The target is the YodL-like protein from Bacillales.

Target sequence: MLKELTRIKRREYDVTIFQTPEFRGKKGFQQVYRLNVEALTHEECLESVFRKFNVHDRIPGDFDGRFISTGDILYIDEGRRGQFYYQLKPGGWEEVNRIHIR

Starting nanobody, numbered sequentially along its chain: EVQLVESGGGLVQPGGSLTLSCAASGFTIDNYLLAWYRQAPGKKRELVAGINADGSTFYADSVKGRFTISRDNAKNSVYLQMNSLRAEDTAVYYCAAFDAGQTPRKMTEYWGQGTLVTVSS

Predicted structure:
Amino acid sequence: MLKELTRIKRREYDVTIFQTPEFRGKKGFQQVYRLNVEALTHEECLESVFRKFNVHDRIPGDFDGRFISTGDILYIDEGRRGQFYYQLKPGGWEEVNRIHIR
Amino acid sequence: EVQLVESGGGLVQPGGSLTLSCAASGFTIDNYLLAWYRQAPGKKRELVAGINADGSTFYADSVKGRFTISRDNAKNSVYLQMNSLRAEDTAVYYCAAFDAGQTPRKMTEYWGQGTLVTVSS
């Protein structure tokens, strides 16, 4: 069991950040950034993005979004392996349906 | 006038604890991401911990599990509880505030003058 988990190879995840147009808004999500993230799991990937976009001096210079906060959505596109949407909740990232991006 | 004023720094033994405080005046912290940065002599200033307006927190790997950031909007203050202190935690600690409703290019940012923490026998 644990031995098989250590064989999982790190991947580059195709991640898109969605935020509402207004601070603390609840609808009208727009793509504000897209990047590749190297990680072993979705959990690691989501945390890596959260950290990168909440540390003022580490945010990419071409980023036009806000600090990532509750309500924001990260989209991981794995092509044939699936499309996954995660919304940040007080307790962490929660997988949600595509419909939440309306 | 806007100010961030740190307090609580001092000399502490390895394994000890300190609580840093940062009091804001001239603005309310409610919509700000608050952070502690530190800078040791000859090194670049680095993130220690942050807490966004929604209460979400994040930490540098080197302090995770030992330090806890918190905010009290009613007191217009942010705190850093530092436990299990090590010699490498010796630095000047700075409080910073960033307007969480703005994008990085337009973001209002404020910095305190710092408080010295020395971890030594």

All structures and binding changes here are computed, reflecting how a prediction model rates each mutant's interface rather than any measurement.

## Mutant 1

With the starting nanobody as template, what does D54N/F98T do?

It scores far below the template, and no reliable complex is predicted. In the template, binder D54 hydrogen-bonds to target T70, while F98 rests against target H56 and F67. Losing the charge, the ring or both could be responsible.

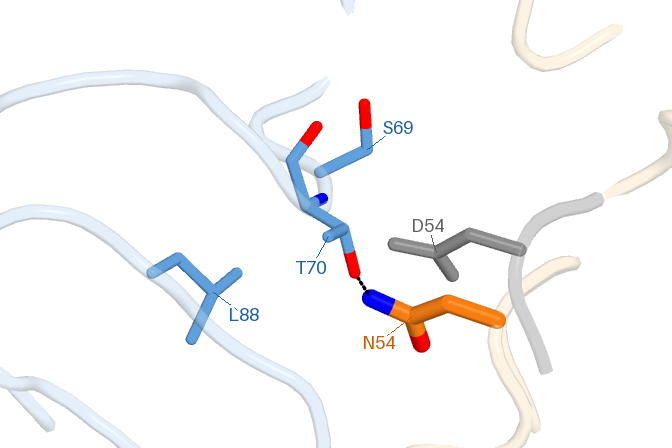
D54N near target S69, T70 and L88, with the old side chain gray, the new one orange and target residues blue. The close-ups each come from a single predicted structure, whose polar contacts are dashed; a bond that most other predictions lack is treated as absent in the text.

## Mutant 2

How does N52Y/T103Y fare?

It ranks far worse, and its placement is uncertain. Binder N52 normally hydrogen-bonds to target N54, and T103 lies against target D64 and G65. Either site may lack room for tyrosine.

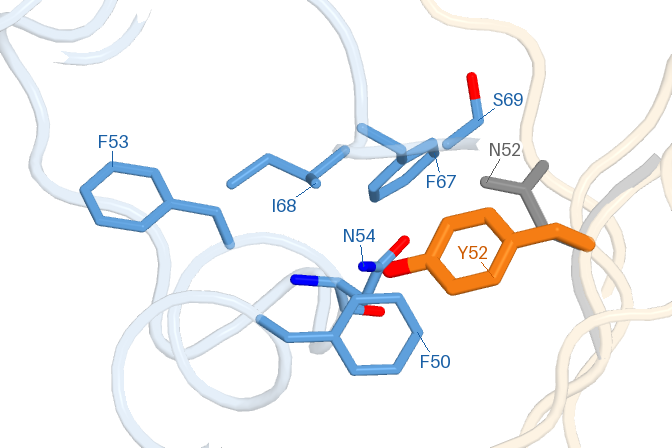
N52Y, overlaid on the template's pose, near target F50, N54 and F67.

## Mutant 3

What is expected of N52H/F98I?

Affinity is expected to fall sharply, with no dependable binding mode. The mutations replace both the amide bonded to target N54 and the ring against target H56 and F67, so their effects cannot be separated.

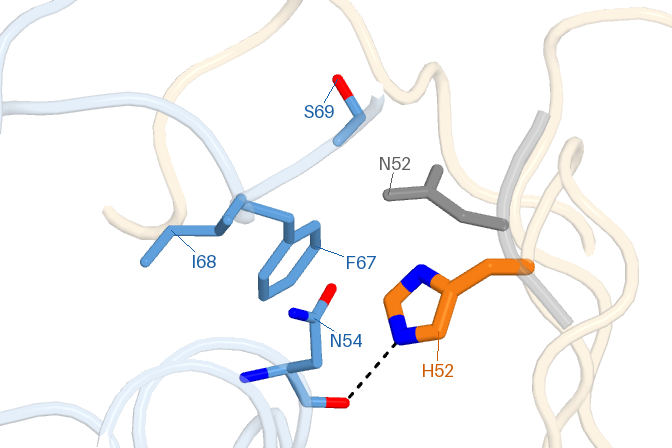
N52H beside target N54, F67, I68 and S69.

## Mutant 4

Where does F98Q/M107I rank?

It ranks far worse and cannot be placed reliably. Both original CDR3 residues touch target F67, which a polar glutamine and a branched isoleucine may cover poorly.

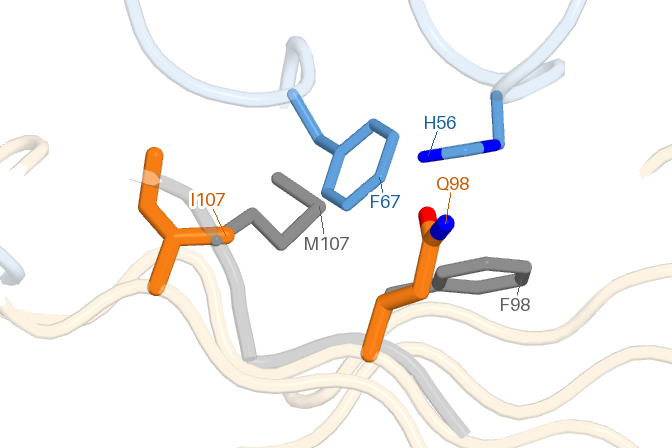
F98Q/M107I, overlaid on the template's pose, beside target H56 and F67.

## Mutant 5

What follows from G101S/E109K?

This mutant scores above the template and replaces it. Serine rests against target F23, which glycine only grazes, while binder residue 109 remains marginal to target H56. The added contact or the charge reversal could explain the gain.

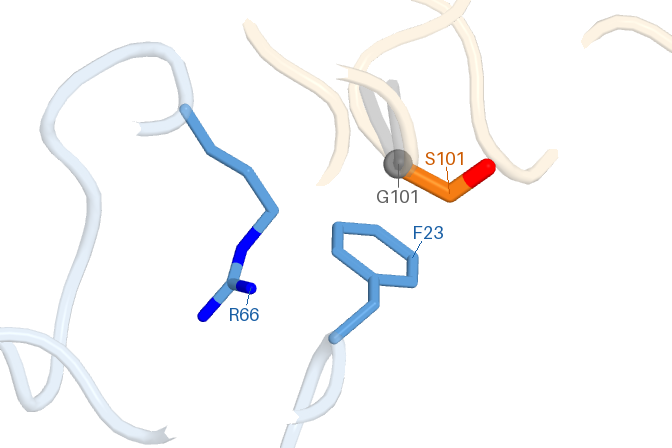
G101S near target F23 and R66.

## Mutant 6

How does L33D/P104N compare?

It is predicted to impair binding severely, leaving the complex uncertain. Binder L33 normally meets target F67, and P104 meets target I59 and F63. Charged or polar replacements probably suit these oily surfaces poorly.

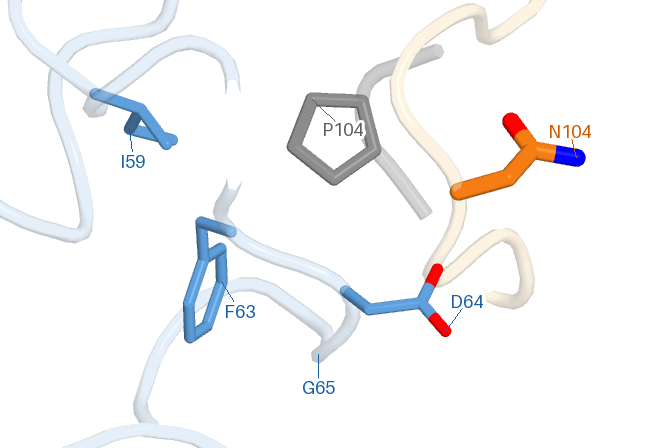
P104N, overlaid on the template's pose, near target I59, F63, D64 and G65.

## Mutant 7

Does F58L/Y59L change the ranking?

It ranks about level, so the template stays. Binder L58 touches target R51, whereas F58 spans target F50, N54 and V55. Binder L59 hydrogen-bonds to R51 through its backbone, which requires no particular side chain. Neither ring appears essential.

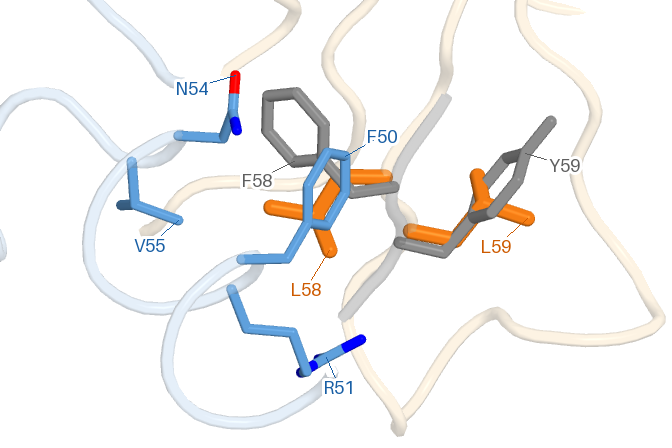
F58L/Y59L beside target F50, R51, N54 and V55.

## Mutant 8

What does D30Q/F98L do?

It scores far below the template. Binder residue 30 loses its backbone hydrogen bond to target R24. Binder L98 still touches target H56 and F67, and M107 gains contact with H56. The lost bond may matter, or leucine may substitute poorly for a flat aromatic ring.

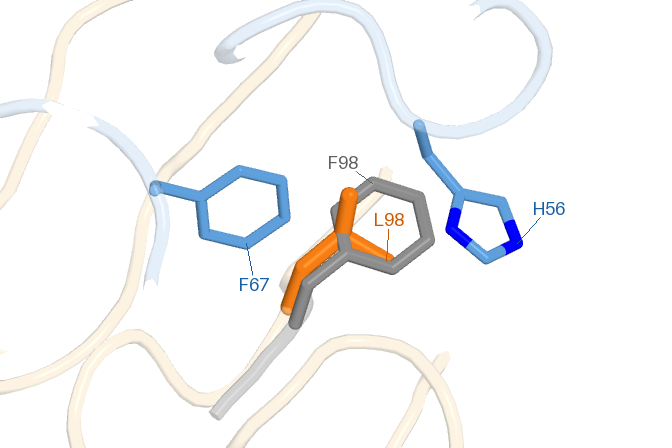
F98L beside target H56 and F67.

## Mutant 9

How does S56L perform?

It is predicted to improve binding and becomes the template. Serine touches only target F50, whereas leucine also reaches L88 and P90, apparently filling a hydrophobic patch. Nearby, binder D54 gains a salt bridge to target R24 but loses contact with S69, and binder N52 loses its bond to target N54.

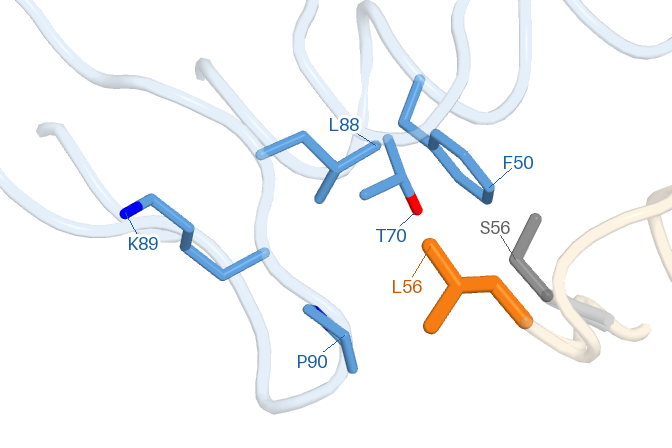
S56L among target F50, L88 and P90.

## Mutant 10

What is the effect of L33Y?

It ranks far worse. Tyrosine keeps leucine's contacts with target N54 and F67 and adds a hydrogen bond to the N54 backbone. However, binder Y37 and R105 lose their bonds to target D57 and G61, and binder L56 leaves target F50. The larger ring seems to unsettle the wider interface.

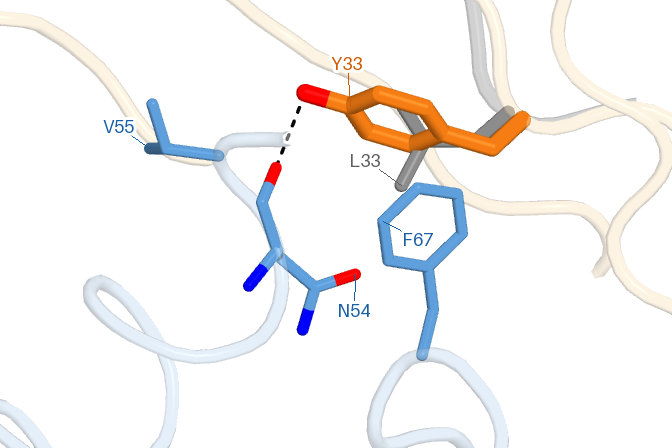
L33Y beside target N54, V55 and F67.

## Mutant 11

Where does S101R land?

It scores about the same and is not kept. Both side chains lie against target F23, so arginine's length and charge appear to add little.

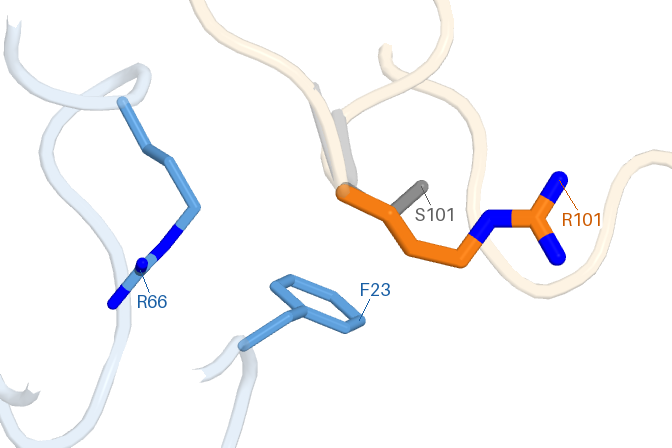
S101R near target F23 and R66.

## Mutant 12

What is predicted for L56Y?

It is expected to reduce affinity, so leucine stays. Tyrosine retains contact with target F50, L88 and P90 and adds hydrogen bonds to the backbone of K89, P90 and G92. These contacts do not explain the decline, though taking a hydroxyl out of water can cost more than new bonds repay.

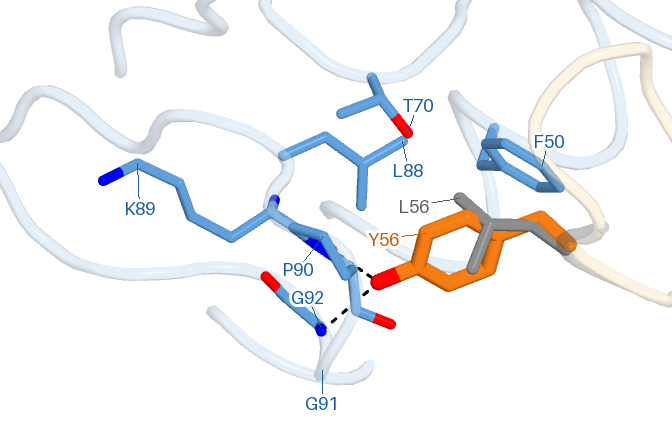
L56Y beside target F50 and L88 through G92.

## Mutant 13

How does P104M/M107L fare?

It ranks better and becomes the template. Where proline touches only target I59, methionine also reaches F63, R66 and F67, and its backbone bonds to that of G65. Binder L107 preserves the contacts with target H56 and F67.

Binder T103 and R105 gain hydrogen bonds to target D64, while R105 releases target G61 and binder W111 leaves target H56. A flexible hydrophobic residue at 104 plausibly seats the loop better, and unlike proline it has a backbone NH, but L107 may contribute too.

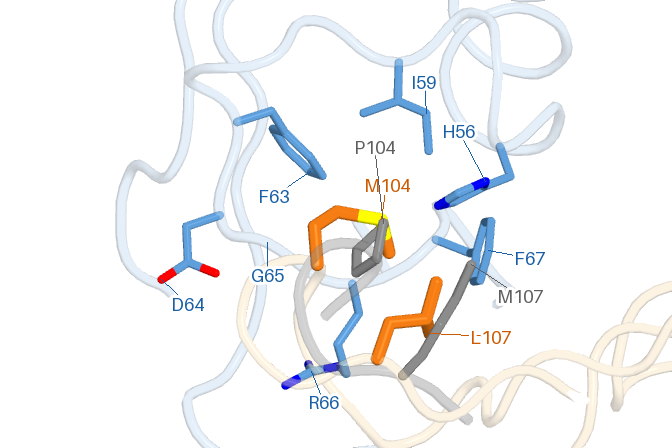
P104M/M107L among target H56, I59 and F63 through F67.

## Mutant 14

What happens with M104P/K109Q?

It scores below the template. Proline only skims target F63 and G65, the backbone bond to G65 disappears, and the neighboring bonds to target D64 go too. Binder Q109 also has less contact with target H56 than lysine does. This supports a role for M104 without isolating it.

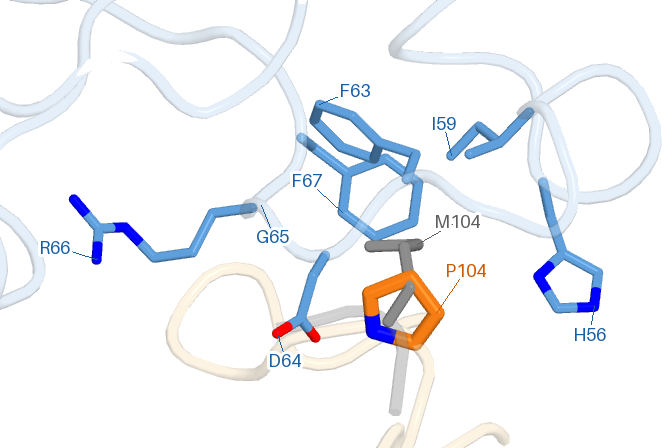
M104P near target I59 and F63 through F67.

## Mutant 15

How does N52D/S101M rank?

It ranks far worse, with no trustworthy placement. Binder N52 sits just at the edge of target F50, N54, I68 and S69, while S101 touches target F23. Since position 101 tolerates a long arginine, a poorly accommodated charge at 52 is the likelier cause, though unproven.

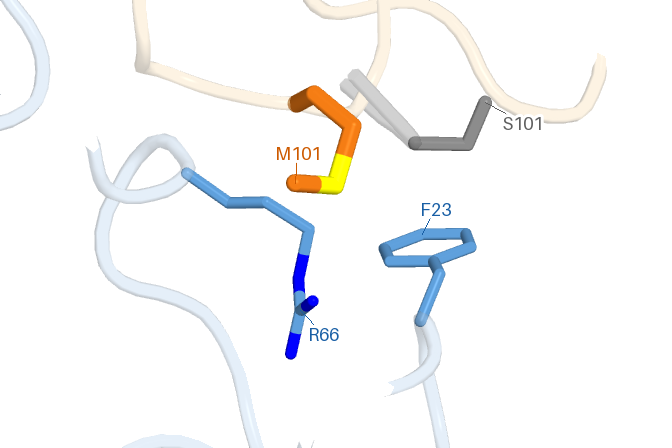
S101M, overlaid on the template's pose, near target F23 and R66.

## Mutant 16

What comes of A100D/S101G?

It is predicted to impair binding greatly. Both original residues touch target F23, but the nanobody now docks differently, with D100 grazing target T6 and G101 grazing target T41. Glycine already occupies 101 in the starting design, so the charge introduced beside F23 is the stronger suspect.

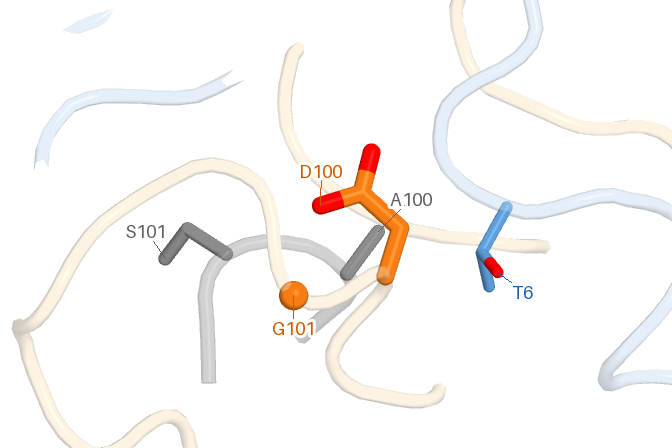
A100D/S101G near target T6, with the template overlaid on the mutant's pose.

## Mutant 17

How does L56F/S101W score?

It scores far below the template. The nanobody adopts another orientation, in which residue 56 trades target F50, L88 and P90 for R7, I8 and K9, and residue 101 trades target F23 for T6. One or both rings may be too bulky for the original fit.

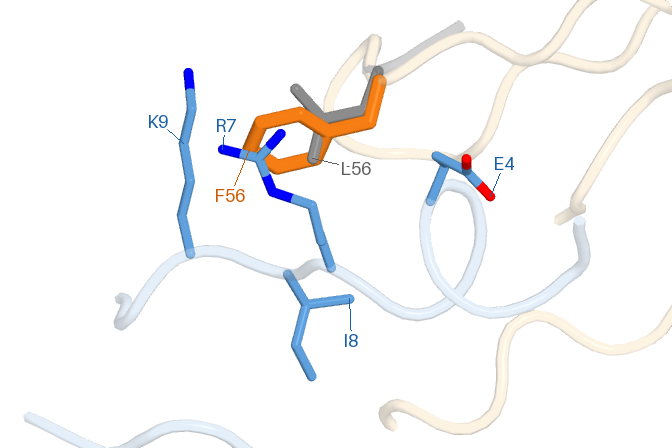
L56F near target E4, R7, I8 and K9, with the template overlaid on the mutant's pose.

## Mutant 18

What does R105H do?

Predicted binding is essentially unchanged, and the template stays. Histidine keeps the backbone hydrogen bond to target D64 but loses arginine's packing there, and binder K64 comes near the like-charged target R51. The backbone may matter more here than the side chain.

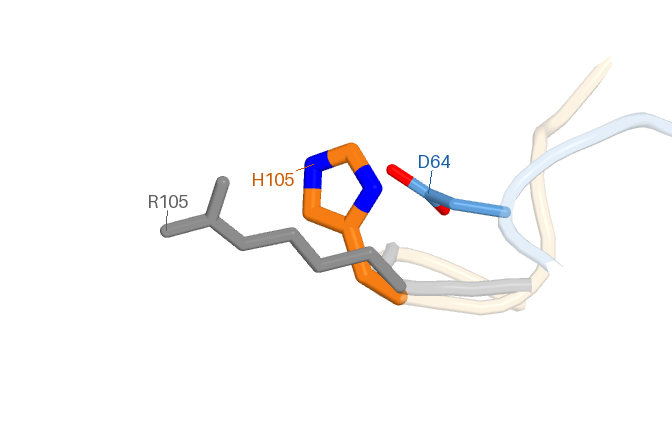
R105H beside target D64.

## The resulting design

The best design is mutant 13, which carries S56L/G101S/P104M/M107L/E109K. It ranks far better than the starting nanobody, and its interface is predicted with confidence.

Final sequence: EVQLVESGGGLVQPGGSLTLSCAASGFTIDNYLLAWYRQAPGKKRELVAGINADGLTFYADSVKGRFTISRDNAKNSVYLQMNSLRAEDTAVYYCAAFDASQTMRKLTKYWGQGTLVTVSS

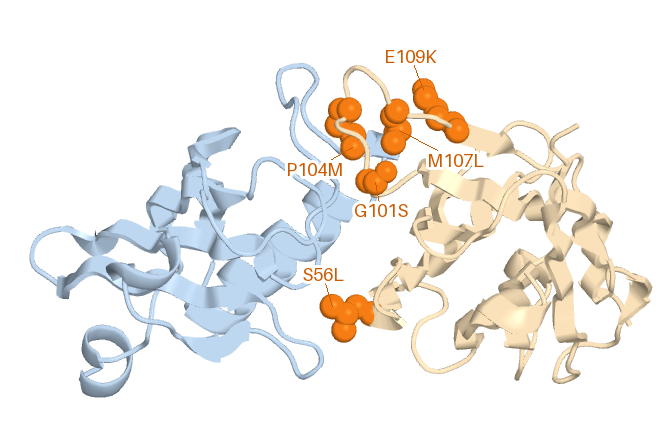
The final complex, with the target pale blue, the binder pale orange and side chains that differ from the start as orange spheres.

## What this target wants

The predictions favor well-fitted hydrophobic side chains in three places. Binder L56 covers target F50, L88 and P90. Binder M104, introduced together with L107, reaches target I59, F63 and F67. Binder L33, F98 and L107 surround target F67, with the latter two also meeting H56.

Small residues at binder 100 and 101 suffice against target F23. The favored design also keeps polar links from binder Y37 to target D57, from D54 to target R24 and T70, from D61 to target R51, and from CDR3 to target D64 and G65. Binder positions 58, 59, 101 and 105 tolerate some variation.

The predictions disfavor tyrosine at 33 or 56, despite its added hydrogen bonds. They also suggest keeping N52 and F98 and avoiding new acidic residues beside the target's aromatic rings, although that evidence comes entirely from paired mutations.